The surface this antibody covers on the FKBP-type PPIase domain of Escherichia coli trigger factor is a phenylalanine-rich hydrophobic patch, bordered by acidic loops and an exposed strand. The structures and binding effects described here are all computed, not measured.

Target sequence: EDRVTIDFTGSVDGEEFEGGKASDFVLAMGQGRMIPGFEDGIKGHKAGEEFTIDVTFPEEYHAENLKGKAAKFAINLKKVEERELP

The starting antibody Fv: VH: QVQLQQSGPRLVRPSQTLSLTCAISGDSITNRFAAWSWIRQSPSRGLEWLGRTYYGSRWYNEYAVSVKSRITVNPDTSRNQFTLQLNSVTPEDTALYYCARDLPLLGFTYLDYWGQGTLVTVSS VL: QSALTQPASVSGSPGQSITISCTGTSSDIGKYDYVTWYQQHPDKAPKVLLYYVPNRASGVSSRFSGSKSGNTASLTISGLQAEDQADYHCSSNINNRGDVFGGGTKLTVL

A model of the two together, with the target as the first chain:
Amino acid sequence: EDRVTIDFTGSVDGEEFEGGKASDFVLAMGQGRMIPGFEDGIKGHKAGEEFTIDVTFPEEYHAENLKGKAAKFAINLKKVEERELP
Amino acid sequence: QVQLQQSGPRLVRPSQTLSLTCAISGDSITNRFAAWSWIRQSPSRGLEWLGRTYYGSRWYNEYAVSVKSRITVNPDTSRNQFTLQLNSVTPEDTALYYCARDLPLLGFTYLDYWGQGTLVTVSS
Amino acid sequence: QSALTQPASVSGSPGQSITISCTGTSSDIGKYDYVTWYQQHPDKAPKVLLYYVPNRASGVSSRFSGSKSGNTASLTISGLQAEDQADYHCSSNINNRGDVFGGGTKLTVL
Repeated sequence: EDRVTIDFTGSVDGEEFEGGKASDFVLAMGQGRMIPGFEDGIKGHKAGEEFTIDVTFPEEYHAENLKGKAAKFAINLKKVEERELP
Repeated sequence: QVQLQQSGPRLVRPSQTLSLTCAISGDSITNRFAAWSWIRQSPSRGLEWLGRTYYGSRWYNEYAVSVKSRITVNPDTSRNQFTLQLNSVTPEDTALYYCARDLPLLGFTYLDYWGQGTLVTVSS
Repeated sequence: QSALTQPASVSGSPGQSITISCTGTSSDIGKYDYVTWYQQHPDKAPKVLLYYVPNRASGVSSRFSGSKSGNTASLTISGLQAEDQADYHCSSNINNRGDVFGGGTKLTVL
């Protein structure tokens, strides 16, 4: 329902990777289409918080080289915006 | 900064193999968090993704259904480059060919760096 | 036969806002936010403008915005400028099937 603006940095086996980083990334919460656990790991946090989430790429993930890999994402939650309804 | 430099012939005869090379600087072809794609563009078809190669526990390839019987994308780790081979070409394969880095981000991918393009004409 | 449908052309005058549509299906654009927009000037490679619907690539002006409703994604360019005259391509990708592109839209600035 909400939109969040985050910075995030992902790592696998302690190695940060470019495709796992973004600044001022806008994510519509509740779409359910990020990797499992990512949106859930952000729920309950407030704007201004920094935290780390642990996720595992599903075995059915489309990128063959990431399937089943454990990842850590360092998150800076910068904004939380409520959904505007027409 | 990632740069992709293309090379290869601009004229190919029907029934022969189209072969292009993309040299990578500023990244490694074995970067397990990226994939390396070929795309082409023609007036009749617009942009058309052809295939990609990427490294993980091994090399993987994915090819568009429309060309999968004729295409090979090969990495060359020693030269940090990758090639496109498209067999049995016809004039309908005439197009502007691009290589690009395919950057996966949280369940999707996009093409963040592109080569300069190579116009390949297929004719007698 | 593009999997995503775009208008062939759009025109606008300097200072106006214009919108370019990209229509897919309920199994791609209607289901996922995997929508990327590329700008391509004549004789140049495409360059990414927006990804994951509204997210701007580095260096891209806030005049470019993206949205999605139902099976249709939209690119809006506000404060239209002469240098915005270019081809615009939408794309999506699903389940390791590679990129699927729209047919492209030529924007003419009059």

Numbering runs sequentially along each chain, without an antibody scheme. Each variant is built on the reference, the best design so far, and compared with it.

What happens with heavy-chain F33Y/G107A/T109S? The variant is predicted to bind worse. In CDR-H1, F33 rests against target V12, E15, F17 and L66, whereas the tyrosine meets P36, P58, E60 and Y61 in a different binding pose. In CDR-H3, position 107 loses its backbone hydrogen bond to target Y61, and 109 its faint contact with H62. Even small additions, a hydroxyl or a methyl, may fit the original arrangement poorly.

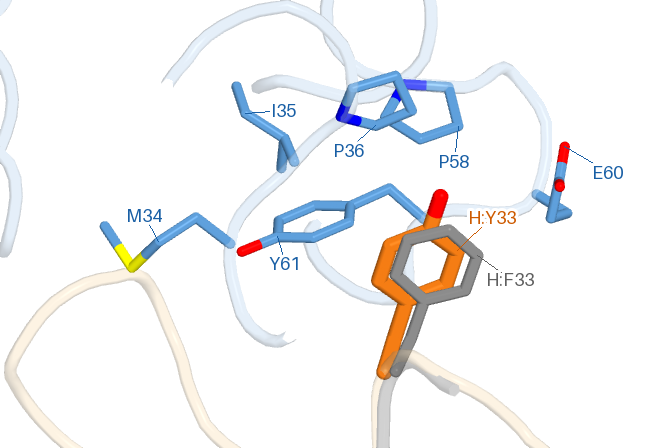
Heavy-chain F33Y near target P36, P58 and Y61, with the old binder laid onto the new pose, the old side chain gray, the new orange and the target blue. These views use one predicted model apiece and draw its polar contacts as dashes; a bond that most other predictions lack is treated as absent in the text.

How does heavy-chain R32H/L105M/L106W fare? It scores far below the reference, with no reliable pose. Heavy-chain R32 had formed salt bridges with target D13 and E15, which a mostly neutral histidine is unlikely to keep. Heavy-chain L106 had nestled among target F8, M34, I35, F38 and F73, where tryptophan may be too large.

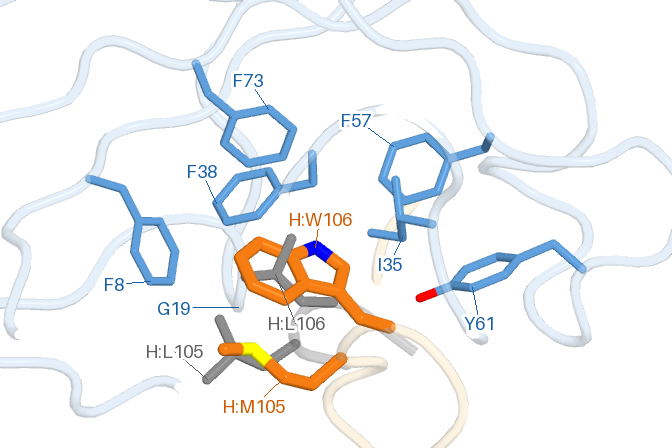
Heavy-chain L106W and L105M beside target F8, I35, F38 and F73.

What about heavy-chain L105M alone? It is expected to help, and becomes the reference. This CDR-H3 side chain moves from target F8 to G19, and heavy-chain D112 no longer sits near the like-charged target E18. Flexible, unbranched methionine may settle more easily at the edge of the patch.

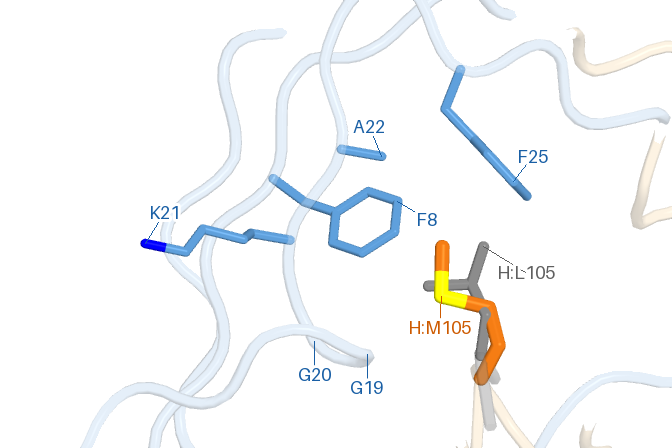
Heavy-chain L105M near target F8, G19 and F25.

What does heavy-chain T109K do alongside light-chain Y32L/N55F? The combination is predicted to be harmful, and its pose is uncertain. In CDR-L2, N55 had hydrogen-bonded to the backbone of target V26, something a phenylalanine side chain cannot do. That is a plausible cost, since the other two positions had little or no target contact.

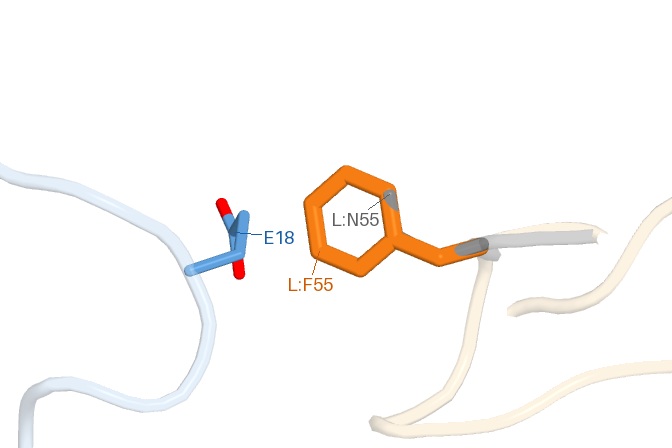
Light-chain N55F near target E18, with the old binder laid onto the new pose.

And heavy-chain R101K/P104N with light-chain N55F? This is expected to hurt. The antibody docks differently, with light-chain F55 against target E18 and heavy-chain N104 bonding to target R33 and H62. Heavy-chain K101 keeps arginine's charge but not its salt bridge to target E18, so charge alone does not preserve that pairing here.

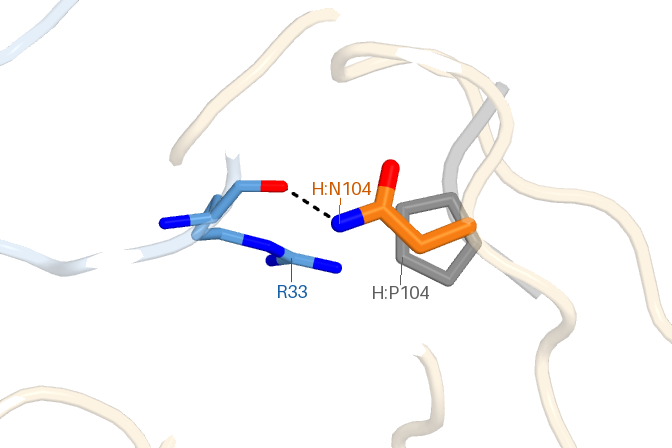
Heavy-chain P104N near target R33, with the old binder laid onto the new pose.

What follows from heavy-chain L106W with light-chain N95W? Predicted binding is far worse, and no dependable pose emerges. The leucine had sat in the hydrophobic patch, while N95, in CDR-L3, had bonded to the target E60 backbone and touched Y61 and H62. Either bulky ring could crowd its site.

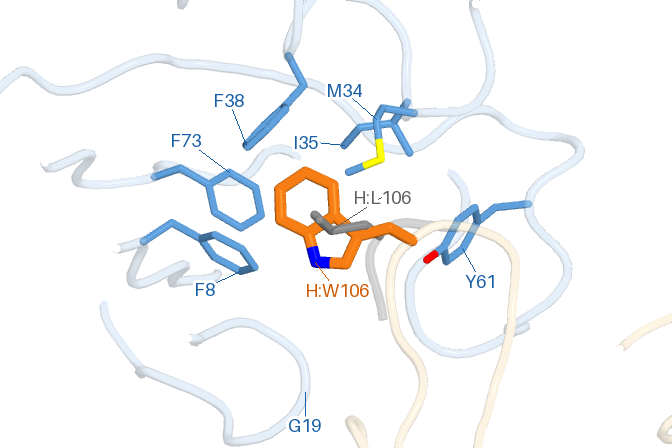
Heavy-chain L106W among target F8, M34, F38 and F73.

How does light-chain Y32N/N93D/N95G compare? It scores above the reference and replaces it. In CDR-L1, N32 lies against target R33, which the tyrosine only grazed, and neighboring Y34 joins it. In CDR-L3, D93 has no stable contact, and G95 gives up the hydrogen bond to target E60. These contacts alone do not clearly explain the gain.

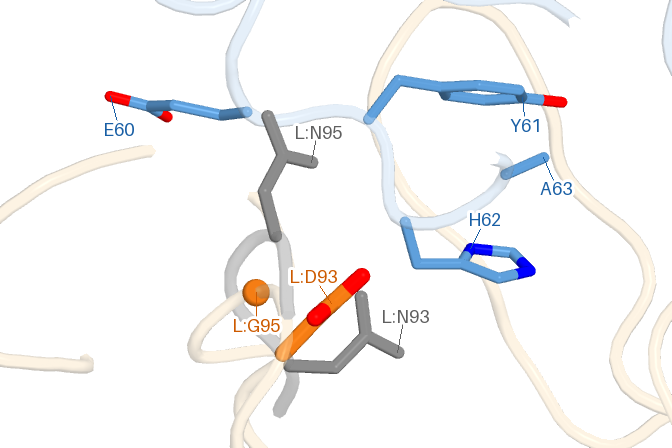
Light-chain N95G and N93D near target E60, Y61 and H62.

Does heavy-chain M105T change anything? It is predicted to be harmless but no better, so methionine stays. Threonine exchanges packing against target F8 and G19 for a hydrogen bond to the G19 backbone, while its own backbone bonds to target Y61. The polar gains seem to offset the lost packing.

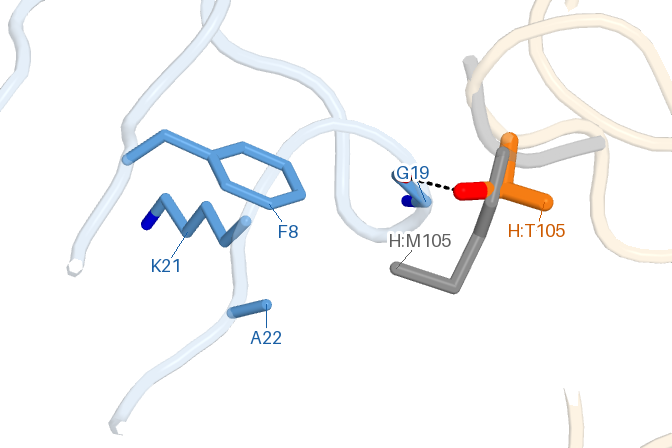
Heavy-chain M105T beside target F8, G19 and A22.

Where does heavy-chain Y54T/R101I with light-chain N55V land? It scores far below the reference. In CDR-H2, Y54 had bonded to the backbone of target H62 and E64, and the short threonine makes no lasting contact. Isoleucine cannot keep the salt bridge to target E18, nor valine the side-chain bond to V26. Losing these scattered anchors together probably explains why the pose changes.

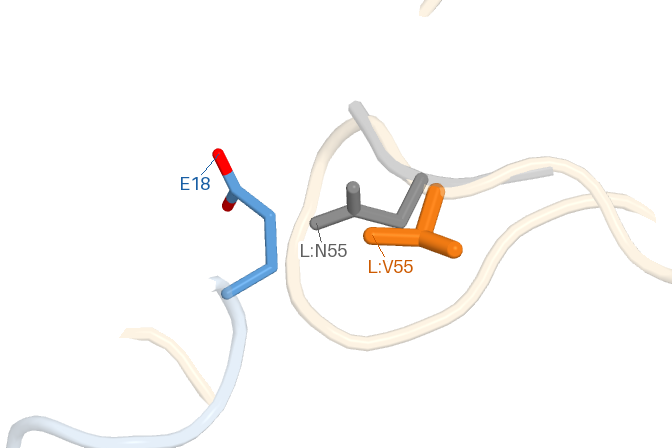
Light-chain N55V near target E18, with the old binder laid onto the new pose.

What of heavy-chain I29V with light-chain A57P/R97K? The variant scores level with the reference and is not kept. None of these positions steadily touches the target before or after substitution, and the small contact shifts elsewhere appear to balance.

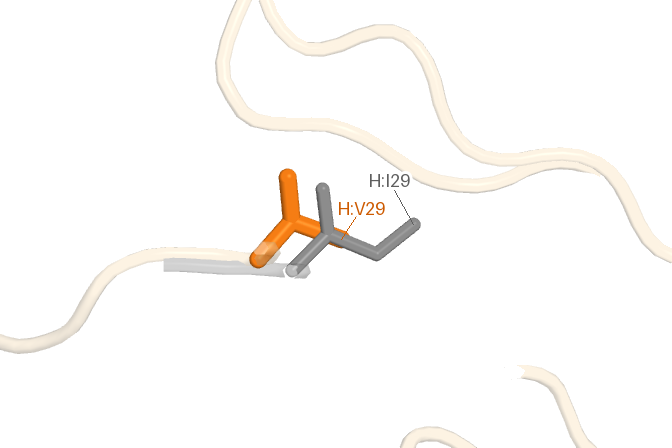
Heavy-chain I29V, with no target residue close enough to draw.

How about heavy-chain P104Y/L111F with light-chain P54S? Predicted binding is about the same, and the reference stands. Heavy-chain Y104 trades proline's contacts with target Y61 and H62 for A63, L66 and a hydrogen bond to N65, suggesting room for a ring. Light-chain S54 lets go of target V26, and heavy-chain F111 stays off the interface. Gains and losses may cancel.

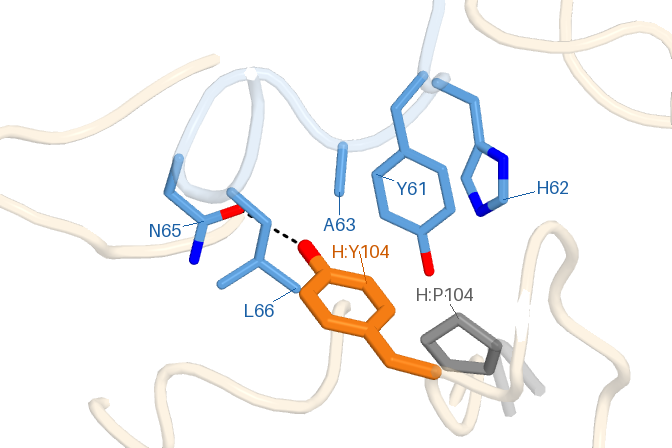
Heavy-chain P104Y beside target A63, N65 and L66.

What if light-chain N32Y restores the original tyrosine? It is expected to make little difference, so asparagine remains. Both side chains lean on target R33. This suggests that the earlier light-chain gain came mainly from N93D, N95G or the two together.

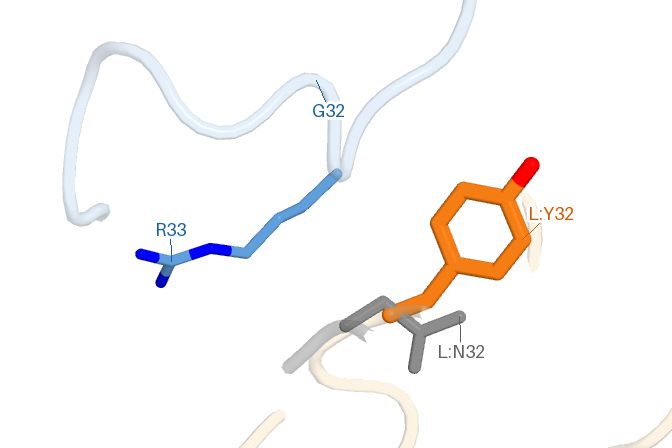
Light-chain N32Y beside target G32 and R33.

What comes of heavy-chain P104I with light-chain N96S? The pair is predicted to boost binding and is carried forward. Isoleucine keeps contact with target Y61 and swaps H62 for A63, while the serine only brushes H62. The backbone of heavy-chain M105 gains a hydrogen bond to target Y61, perhaps because removing proline lets CDR-H3 adjust.

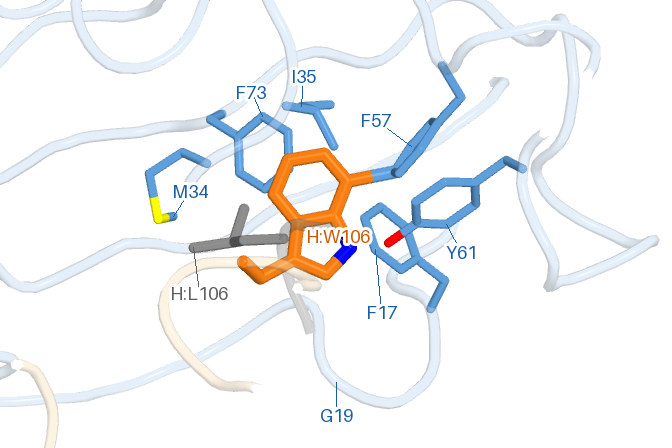
Heavy-chain L106W among target M34, I35, F57 and F73.

That pair is one of two variants built on the same reference, so how does the other, heavy-chain R32Q/Y54Q/L106W, tried just before it, compare with that earlier reference? It is predicted to bind far worse, with no trustworthy pose. Glutamine at 32 cannot form the salt bridges to target D13 and E15, and at 54 it removes the ring lying along target H62 to E64. Tryptophan may again overfill the hydrophobic patch.

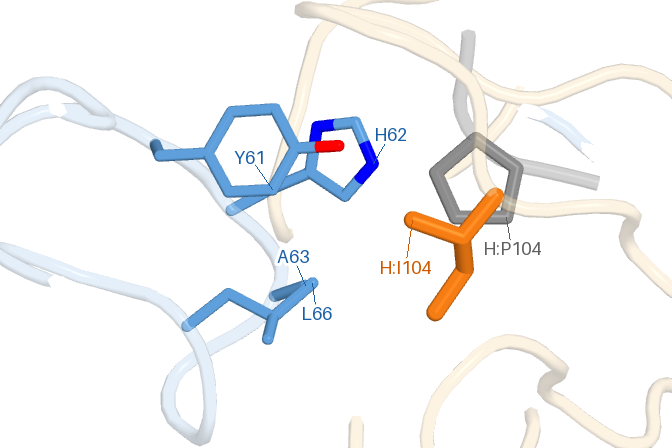
Heavy-chain P104I near target Y61, H62, A63 and L66.

What is the effect of heavy-chain A34V/A35I with light-chain I94L? The variant scores slightly above the reference and takes its place. Of the three residues, only heavy-chain I35 reaches the target, just grazing H62, while heavy-chain I104 picks up target L66. The larger CDR-H1 side chains may help indirectly by supporting the binding loops.

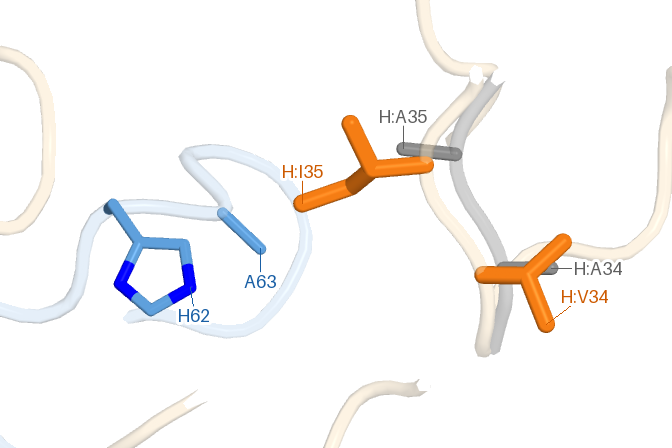
Heavy-chain A35I and A34V near target H62 and A63.

How does heavy-chain I104R/G107A turn out? It is predicted to diminish binding. Arginine bonds to target N65, and alanine adds backbone bonds to target M34, Y61 and H62. However, heavy-chain F33 loses target L66, and heavy-chain Y54 loses its hold on target H62 and A63. The new CDR-H3 contacts seem to come at the neighboring loops' expense.

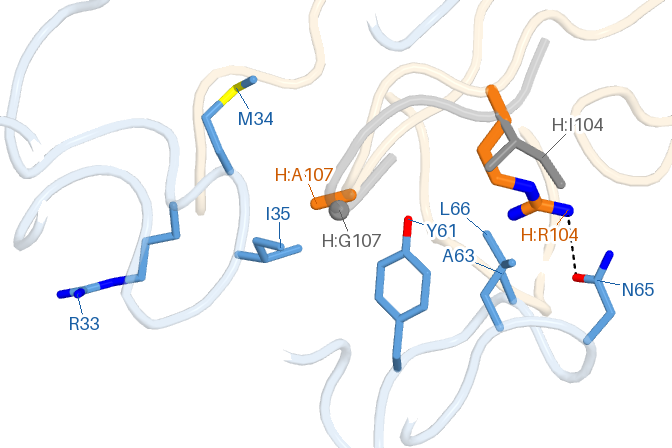
Heavy-chain I104R and G107A near target M34, Y61, N65 and L66.

And heavy-chain G56N/I104H with light-chain D93H? This is expected to hurt considerably. Heavy-chain N56 bonds to the target N65 backbone, heavy-chain H104 meets target F57, A63, N65 and L66, and light-chain H93 has no stable partner. Meanwhile, heavy-chain Y54 loses its backbone partners on target H62 and E64, which may outweigh the additions.

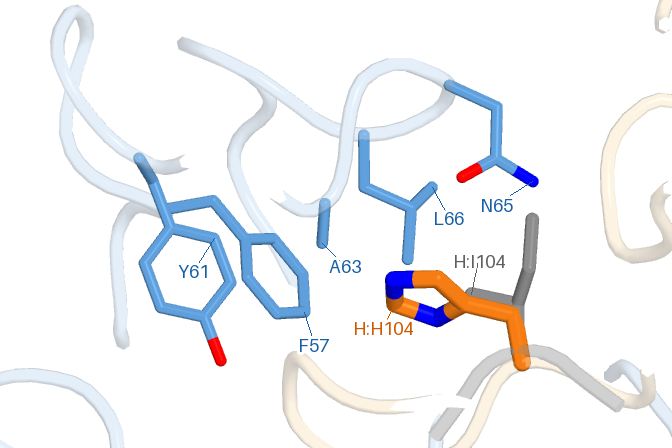
Heavy-chain I104H among target F57, A63, N65 and L66.

What does heavy-chain Y60Q with light-chain N32M/G95D bring? It is predicted to bind worse. In CDR-H2, glutamine keeps target E64 but loses the tyrosine's contact with N65. Light-chain D95 meets target H62, while light-chain M32 stays clear. Farther off, heavy-chain R32 loses its bonds to target V12 and D13, a possible source of the decline.

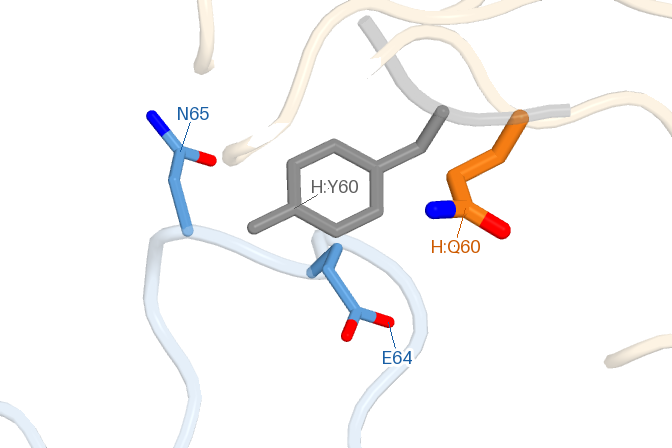
Heavy-chain Y60Q beside target E64 and N65.

How does heavy-chain F33W/G56S/L103T perform? It scores far below the reference. Tryptophan loses target V12 and E15, threonine gives up leucine's packing against target E18 and G19, and the pose shifts. Serine gains hydrogen bonds to the target E64 and N65 backbone, but these apparently cannot compensate, especially as heavy-chain R32 loses its salt bridges.

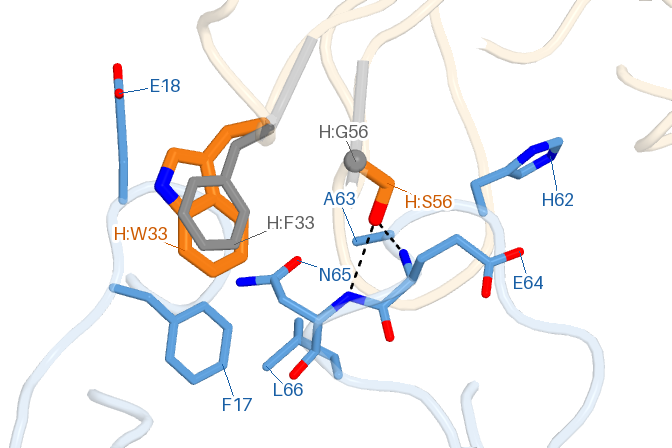
Heavy-chain F33W and G56S near target F17, E18, E64 and N65, with the old binder laid onto the new pose.

The best design overall carries heavy-chain A34V/A35I/P104I/L105M and light-chain Y32N/N93D/I94L/N95G/N96S. It is predicted to bind far better than the start, with moderate confidence in the modelled interface.

Its sequence: VH: QVQLQQSGPRLVRPSQTLSLTCAISGDSITNRFVIWSWIRQSPSRGLEWLGRTYYGSRWYNEYAVSVKSRITVNPDTSRNQFTLQLNSVTPEDTALYYCARDLIMLGFTYLDYWGQGTLVTVSS VL: QSALTQPASVSGSPGQSITISCTGTSSDIGKNDYVTWYQQHPDKAPKVLLYYVPNRASGVSSRFSGSKSGNTASLTISGLQAEDQADYHCSSDLGSRGDVFGGGTKLTVL

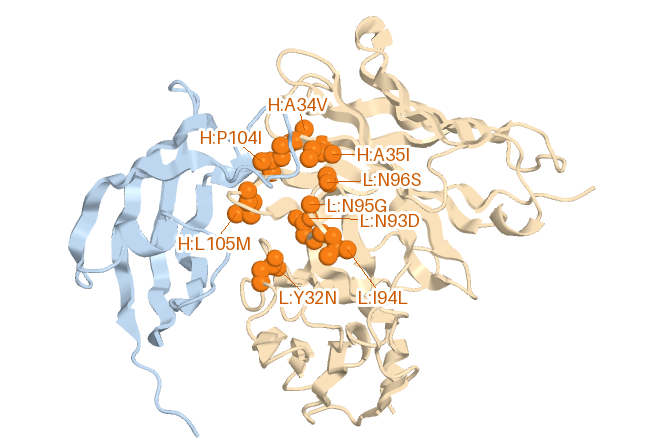
The whole final complex, with the target pale blue, the binder pale orange and the side chains that differ from the start as orange spheres.

Against this target, the predictions favor medium-sized hydrophobic side chains in CDR-H3: L106 in the phenylalanine-rich patch, L103 over target E18 and G19, and I104 against target Y61 and L66. At heavy-chain 105, methionine is the one gain isolated by a single substitution, and threonine does about as well.

Around that center, they favor heavy-chain arginines at 32 and 101 facing target D13, E15 and E18, and heavy-chain aromatics F33, Y54 and Y60 along the loops. Light-chain N55 supplies a hydrogen bond to the exposed strand at target V26. These preferences are inferred from contacts and combined substitutions.

The predictions argue against tryptophan at heavy-chain 106, alanine at heavy-chain 107 and hydrophobic residues at light-chain 55, though each was tried only alongside other substitutions. They also disfavor new contacts that dislodge heavy-chain R32 or Y54 from the target's rim.